# Interface edits to a minibinder against a bacterial bAvd-like domain-containing protein

The target is a bAvd-like domain-containing protein from bacteria.

Target sequence: MKEPNSECEPRVLVCLYDLSLWLMKATNRYPKNWRVTLGDRLDRVVLDMLVLGQQACLRHDKRTLLQELSDDLESLRMLIRLSRDLGCLDLRRYEYAAKMMDEIGRQLGGWMKQQRRKSFHEDVEASLS

Starting binder sequence: MLERFKEVLSRRDFKEEAQRLIFFLVRIYKETGSEELQELIHDLIEMYMSGPDPEAAREFAERLERVMAQ

This is the structural model for those sequences.
Amino acid sequence: MKEPNSECEPRVLVCLYDLSLWLMKATNRYPKNWRVTLGDRLDRVVLDMLVLGQQACLRHDKRTLLQELSDDLESLRMLIRLSRDLGCLDLRRYEYAAKMMDEIGRQLGGWMKQQRRKSFHEDVEASLS
Amino acid sequence: MLERFKEVLSRRDFKEEAQRLIFFLVRIYKETGSEELQELIHDLIEMYMSGPDPEAAREFAERLERVMAQ
Repeated sequence: MKEPNSECEPRVLVCLYDLSLWLMKATNRYPKNWRVTLGDRLDRVVLDMLVLGQQACLRHDKRTLLQELSDDLESLRMLIRLSRDLGCLDLRRYEYAAKMMDEIGRQLGGWMKQQRRKSFHEDVEASLS
Repeated sequence: MLERFKEVLSRRDFKEEAQRLIFFLVRIYKETGSEELQELIHDLIEMYMSGPDPEAAREFAERLERVMAQ
């Protein structure tokens, strides 16, 4: 008997899904001169992050996927700050996105820590045989 | 010359430099509304996301120099 997907961090996926839905509605309202450039890039980044999170739930070796997710979060923070500075997001929308990204960062950090503990346990089990 | 070229192409150095330049150009763009600056900002965002292509980076730098020399 095995626990399927017990290594998955469903909070990260929930937060990513909620952020992606919210963000794509927000970028749809960006000014025309920034919608096709900045808005479309934001949409692609957040959807790629959601796919990375889902793939990390399916794979034993998650290290590369979690690092890519972490790198994309950094890019997302930069693009959201840029959106504020260009007037594409008002202060309230910026603050909501920032809170969501901070939560994702905390959840991702916990997931990466959990992955390290699992790897340590497996190493100990192997050395006892 | 080769070492300078490698410094521009360093992935870590490039992202930091690109980000600083993006926000610098945005400040000027907010004052001027220049369509040329908007195009440069867009191209720089794409290089930030995708990593540098040496030829694109050189062409970008030449365009930027012309725009800033006004």

All structures and binding outcomes described here are computational predictions, and none has been measured.

## Trial 1: V26→I + E46→Q

With the starting binder as the template, V26→I + E46→Q sharply decreases predicted affinity. Binder V26 rests against target L82 and L86, and binder E46 forms a salt bridge with target R41. The variant cannot be placed reliably on the target, so its contacts are unknown. Isoleucine may crowd the leucines, and glutamine lacks the charge for a salt bridge, but the two effects cannot be separated. Neither edit is kept.

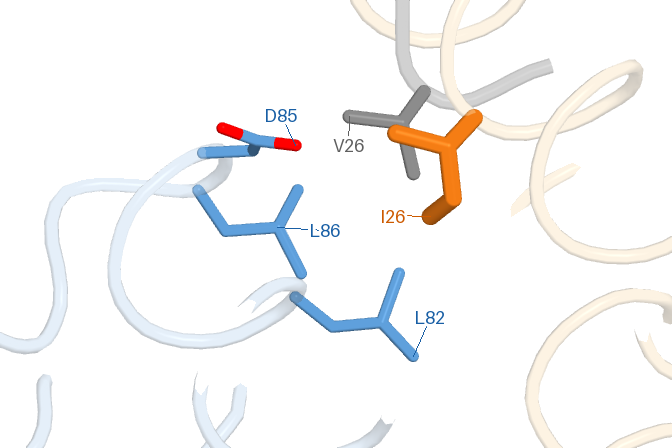
Binder V26→I, with the old side chain in gray, the new one in orange, and target L82, D85 and L86 in blue. Only one of the repeated predictions is pictured each time, with dashes for its possible hydrogen bonds; the description keeps to bonds found in a majority of the models.

## Trial 2: I41→H

I41→H is predicted to be strongly deleterious. Like isoleucine, the histidine contacts target W34, and it also reaches L86. Nearby, binder I22 gains contact with target M78, but binder V26, Y29 and K30 lose their packing against target L82, L86 and D85, respectively. A polar ring probably fits poorly in this hydrophobic spot and disturbs its neighbors. The template retains I41.

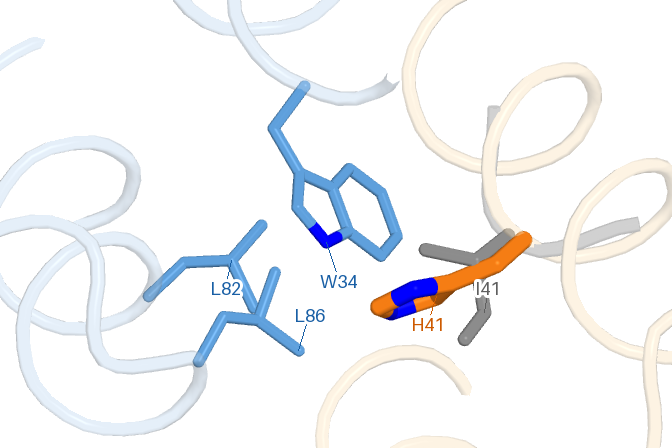
Binder I41→H beside target W34, L82 and L86.

## Trial 3: Y48→Q

Predicted affinity decreases steeply with Y48→Q. Binder Y48 lies against target S75 and M78, whereas the variant has no dependable binding geometry. A flexible, polar glutamine probably cannot replace the broad surface that the ring offers the methionine. The edit is dropped.

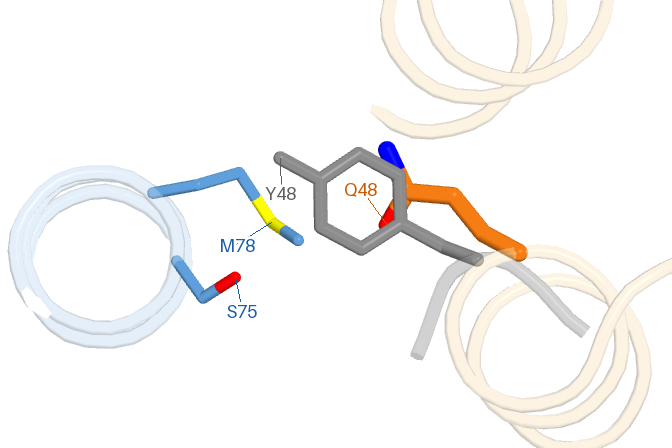
Binder Y48→Q near target S75 and M78.

## Trial 4: Y29→F

Y29→F is predicted to be roughly neutral. Removing the hydroxyl eliminates a hydrogen bond to target N33, while the ring stays against target W34 and L86. This suggests that the hydrogen bond adds little, perhaps because water can satisfy the same groups. The template keeps Y29.

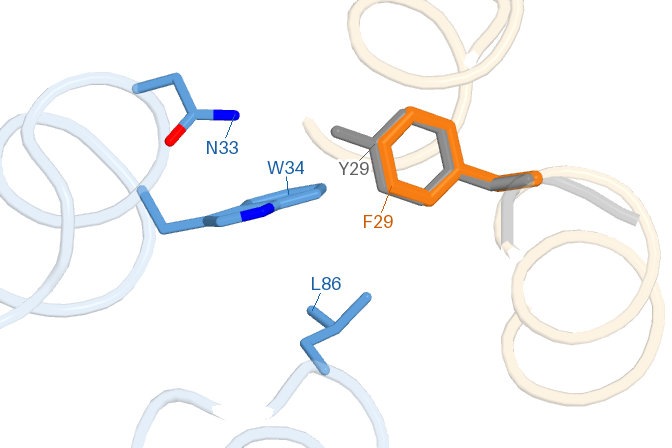
Binder Y29→F with target N33, W34 and L86.

## Trial 5: F23→W + E46→Y

Combining F23→W + E46→Y decreases predicted affinity. Binder F23 touches target M78, R81 and L82; the larger tryptophan keeps the latter two but trades M78 for D85, and binder K30 stops packing against that aspartate. Binder Y46 still touches target R41 but cannot form the glutamate's salt bridge. Either the shifted ring or the lost charge could be responsible, and both edits are discarded.

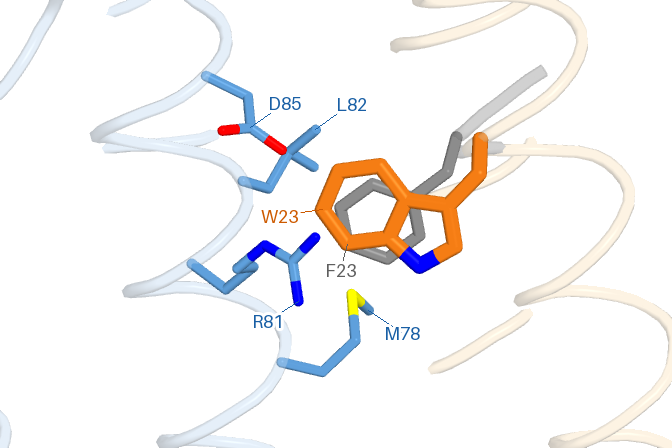
Binder F23→W alongside target M78, R81, L82 and D85.

## Trial 6: Y29→D + E46→A

The pair Y29→D + E46→A is predicted to be highly deleterious. No trustworthy model of the complex emerges. Aspartate puts a charge where the binder's ring met hydrophobic target W34 and L86, and alanine cannot pair with target R41. Since phenylalanine is tolerated at binder position 29, the ring may be what matters there, although this pair does not isolate it. The template is unchanged.

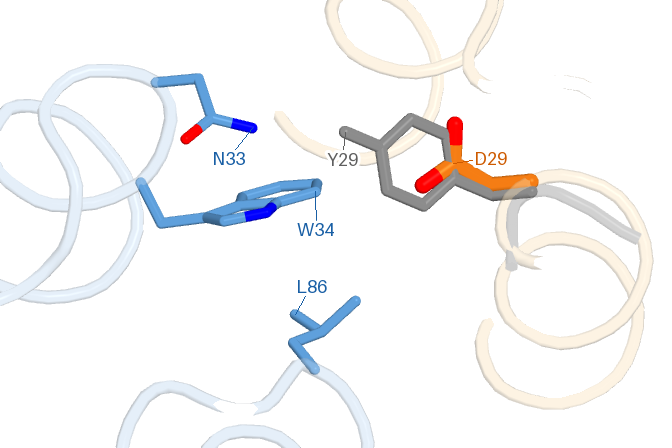
Binder Y29→D near target N33, W34 and L86.

## Trial 7: F23→L + Q38→S

F23→L + Q38→S produces a large decrease in predicted affinity. In the template, binder F23 covers target M78, R81 and L82, while binder Q38 hydrogen-bonds to the side chain and backbone of target N33 and touches W34. Both replacements are smaller and may fall short of these partners, but the variant's placement is too uncertain to tell. Neither is carried forward.

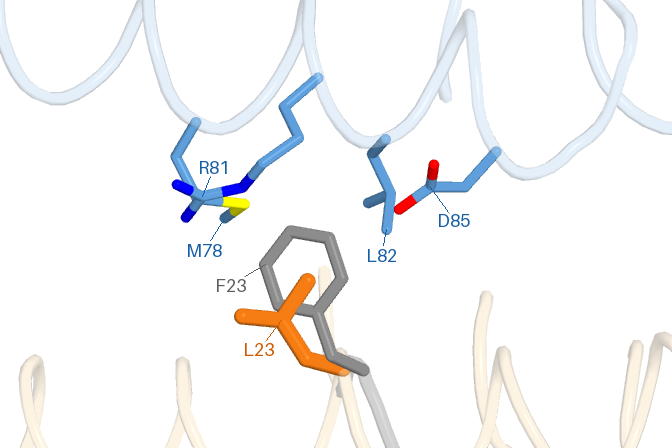
Binder F23→L with target M78, R81, L82 and D85.

## Trial 8: I45→L

With I45→L, predicted affinity decreases markedly. Leucine preserves the contact with target L82 and adds one with R41, while binder Q38 loses its hydrogen bond to the side chain of target N33. These modest changes do not fully explain so large an effect. The two isomers differ in branching, so the position may be sensitive to shape as well as hydrophobicity. I45 stays in the template.

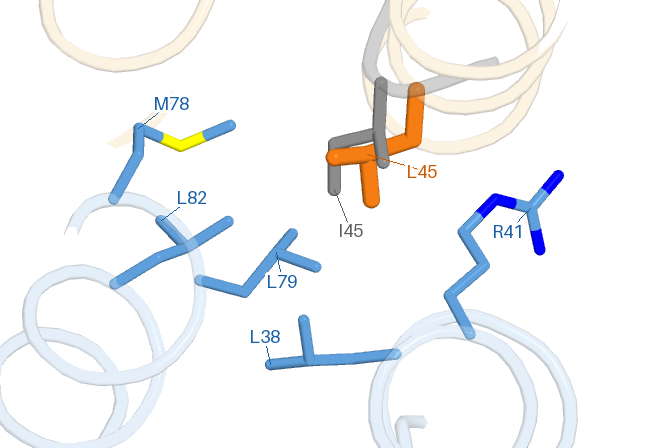
Binder I45→L among target L38, R41, M78, L79 and L82.

## Trial 9: Q38→N + H42→R

Q38→N + H42→R is predicted to be strongly deleterious. Binder Q38 and H42 normally meet target N33, W34 and T37, and the variant yields no reliable arrangement for comparison. Asparagine may be too short for the glutamine's hydrogen bonds, or arginine may bring unwelcome bulk and charge near target T37 and R41. Both edits are set aside.

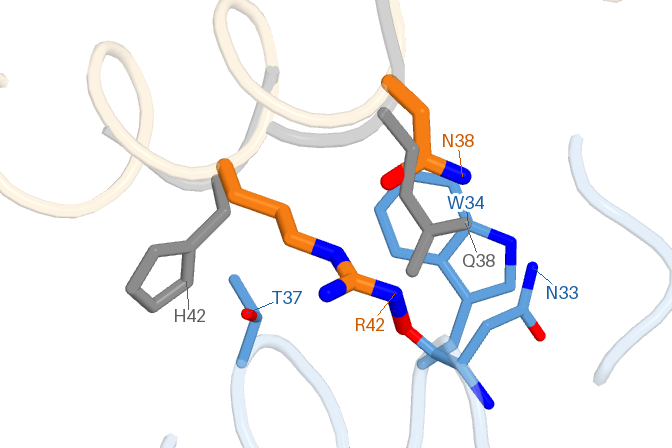
Binder Q38→N + H42→R beside target N33, W34 and T37.

## Trial 10: Q19→M + M49→F

Predicted affinity increases with Q19→M + M49→F. Binder M19 contacts target M78 as glutamine did, but with a less polar side chain. Binder F49 retains the methionine's contacts with target R41 and S75 and extends to V45 and L79. Binder Y48 also gains a hydrogen bond to target S75, while binder V26 loses contact with target L82. Fuller hydrophobic coverage is a plausible cause, though neither edit can be credited alone. This variant becomes the template.

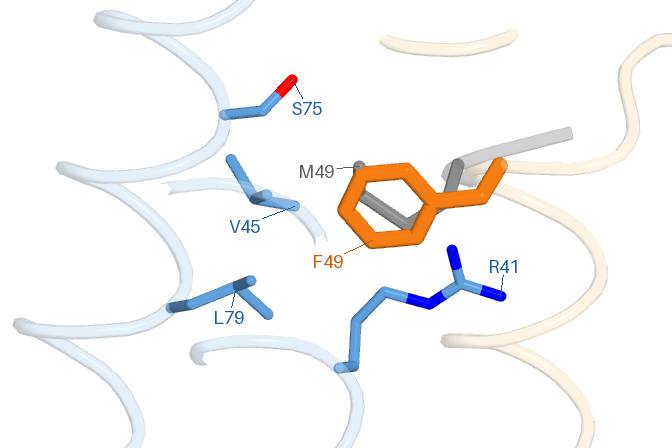
Binder M49→F with target R41, V45, S75 and L79.

## Trial 11: E16→R

E16→R is predicted to be beneficial. Neither side chain makes a persistent contact with the target, so direct contacts do not explain the gain. The charge reversal might alter longer-range electrostatics or interactions within the binder. R16 joins the template.

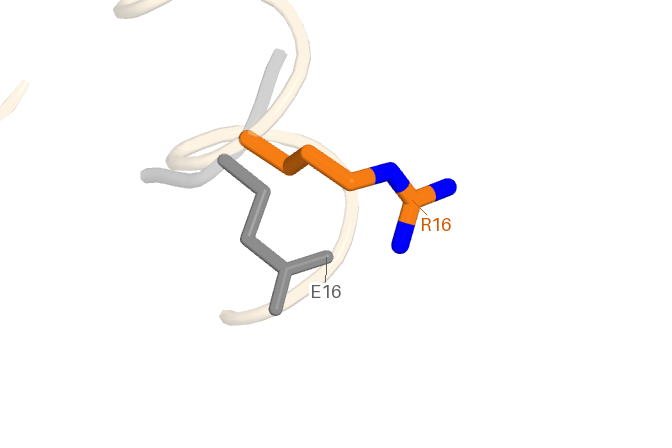
Binder E16→R, with no target residue close enough to be drawn.

## Trial 12: I22→N + F49→D

I22→N + F49→D greatly decreases predicted affinity. Binder I22 sits against target L82, and binder F49 spans target R41, V45, S75 and L79; the variant has no well-defined bound position. Burying polar groups against these largely hydrophobic surfaces is probably costly, and any attraction between the aspartate and target R41 appears insufficient to compensate. Both edits are rejected.

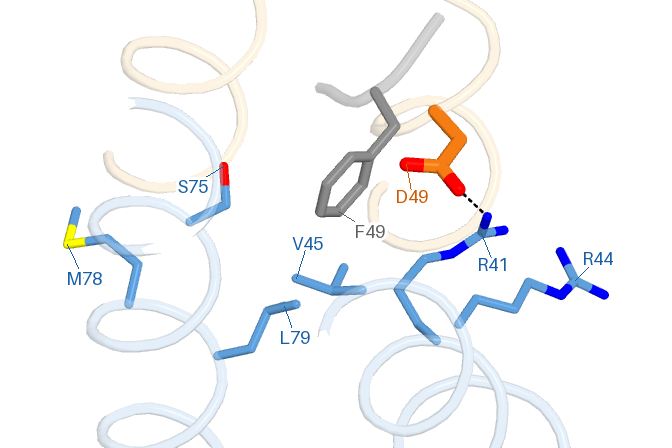
Binder F49→D near target R41, R44, V45, S75, M78 and L79.

## Trial 13: F49→Y

The edit F49→Y is predicted to be highly deleterious. Tyrosine touches the same target residues as phenylalanine, R41, V45, S75 and L79, so the contacts alone give no explanation. The added hydroxyl may lack room or a hydrogen-bonding partner near the valine and leucine. The template keeps F49.

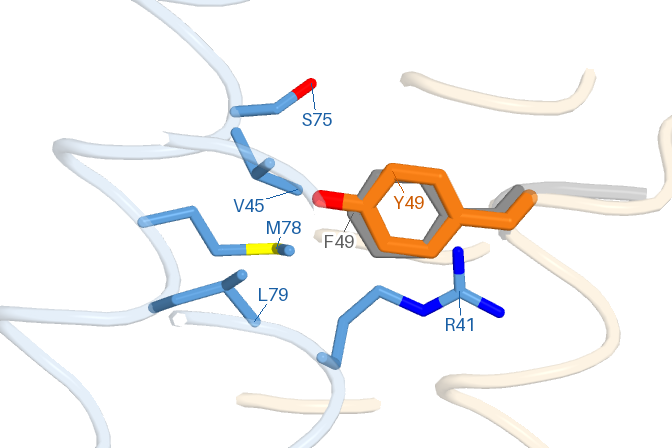
Binder F49→Y among target R41, V45, S75, M78 and L79.

## Trial 14: K15→D

K15→D decreases predicted affinity. Binder K15 only grazes target S75, while aspartate makes no lasting contact, and binder Y48 no longer packs against that serine. The long lysine may help support this edge of the interface, although the reversed charge or aspartate's low helix propensity could also matter. K15 is retained.

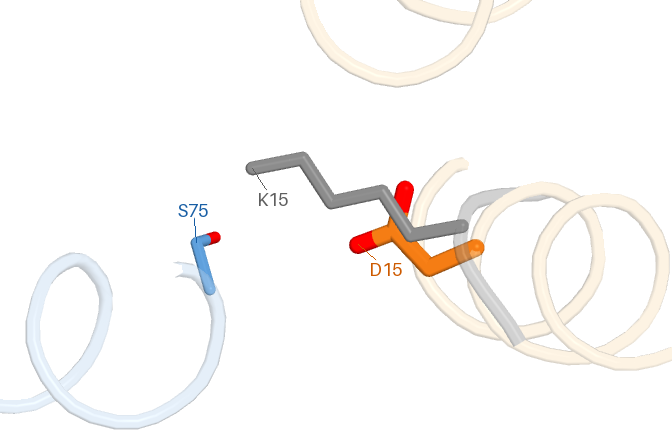
Binder K15→D near target S75.

## Trial 15: F23→L + E46→D

Together, F23→L + E46→D are predicted to be deleterious. Binder L23 loses target M78 and only brushes R81 and L82. In the current template, binder E46 forms salt bridges with target R41 and R44, whereas the shorter aspartate reaches only R41. Reduced reach at either position could account for the decrease, and neither edit is adopted.

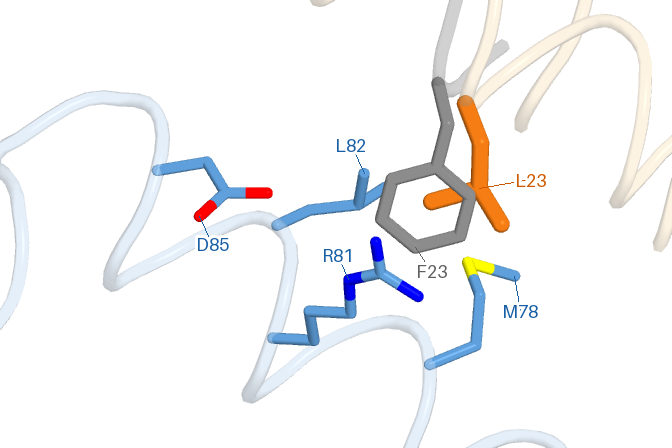
Binder F23→L beside target M78, R81, L82 and D85.

## Trial 16: K30→R + Q38→E

With K30→R + Q38→E, predicted affinity increases. Like lysine, binder R30 lies against target D85 and hydrogen-bonds to its backbone. Binder E38 preserves the glutamine's hydrogen bond to target N33 and its packing with N33 and W34. The new interaction is elsewhere, a hydrogen bond between binder H42 and target T37. The edits may settle this polar region into a better geometry, but their separate contributions are unknown. Both enter the template.

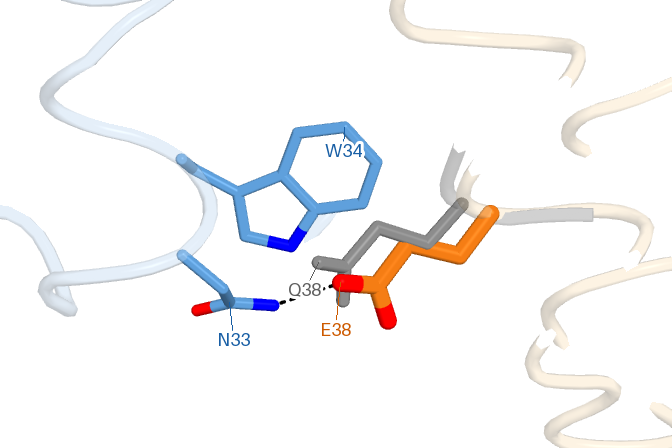
Binder Q38→E with target N33 and W34.

## Trial 17: R27→E

R27→E leaves predicted affinity essentially unchanged. Neither residue engages the target consistently, which fits the neutral result. Compared with the edits at binder positions 15 and 16, this suggests that the effect of a charge reversal depends on its location. The template retains R27.

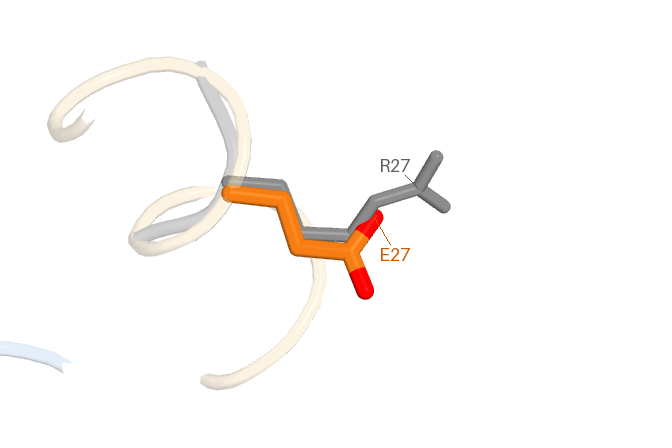
Binder R27→E, with no target residue near enough to be shown.

## Final design

The best design is the template established in trial 16, which carries E16→R + Q19→M + K30→R + Q38→E + M49→F. Its predicted affinity is much higher than that of the starting binder, and its interface is modeled with confidence.

Final binder sequence: MLERFKEVLSRRDFKREAMRLIFFLVRIYRETGSEELEELIHDLIEMYFSGPDPEAAREFAERLERVMAQ

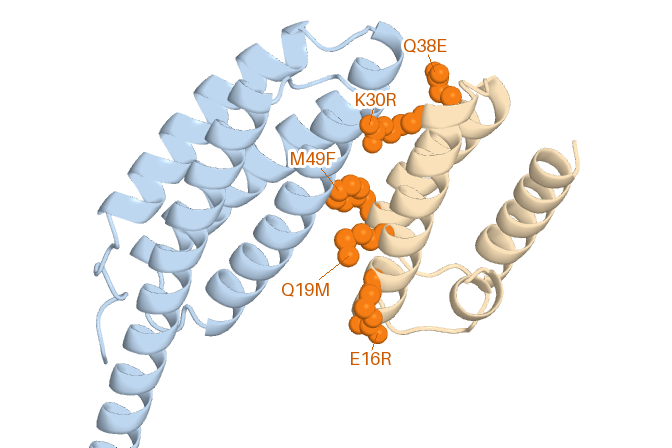
The final complex, with the target in pale blue, the binder in pale orange, and side chains that differ from the start as orange spheres.

## What the predictions favor against this target

The predictions favor a closely fitted hydrophobic face on the binder's second and third helices. Binder M19, I22, F23 and V26 cover target M78, L82 and L86, while binder Y29 and I41 meet target W34. Isoleucine is preferred over histidine at binder position 41 and over leucine at 45. Aromatic rings suit positions 23, 29, 48 and 49, with different requirements: 29 accepts tyrosine or phenylalanine, 48 prefers tyrosine to glutamine, and 49 strongly prefers phenylalanine to tyrosine beside target V45 and L79. The preference for phenylalanine at 23 rests on paired edits only.

Around this face, the favored design has polar side chains long enough to reach their partners: binder R30 to target D85, binder E38 to target N33, binder H42 to target T37, and binder E46 to target R41. These preferences also come from paired edits. At the binder's periphery, single edits favor K15 and R16 over acidic residues despite little or no direct contact.

The predictions argue against adding polar or charged groups to the hydrophobic face and, less directly, against shortening binder residues 38 and 46 or removing the charge at 46. Even conservative edits call for care, since a moved branch or an added hydroxyl can sharply decrease predicted affinity while the edited residue keeps all its partners.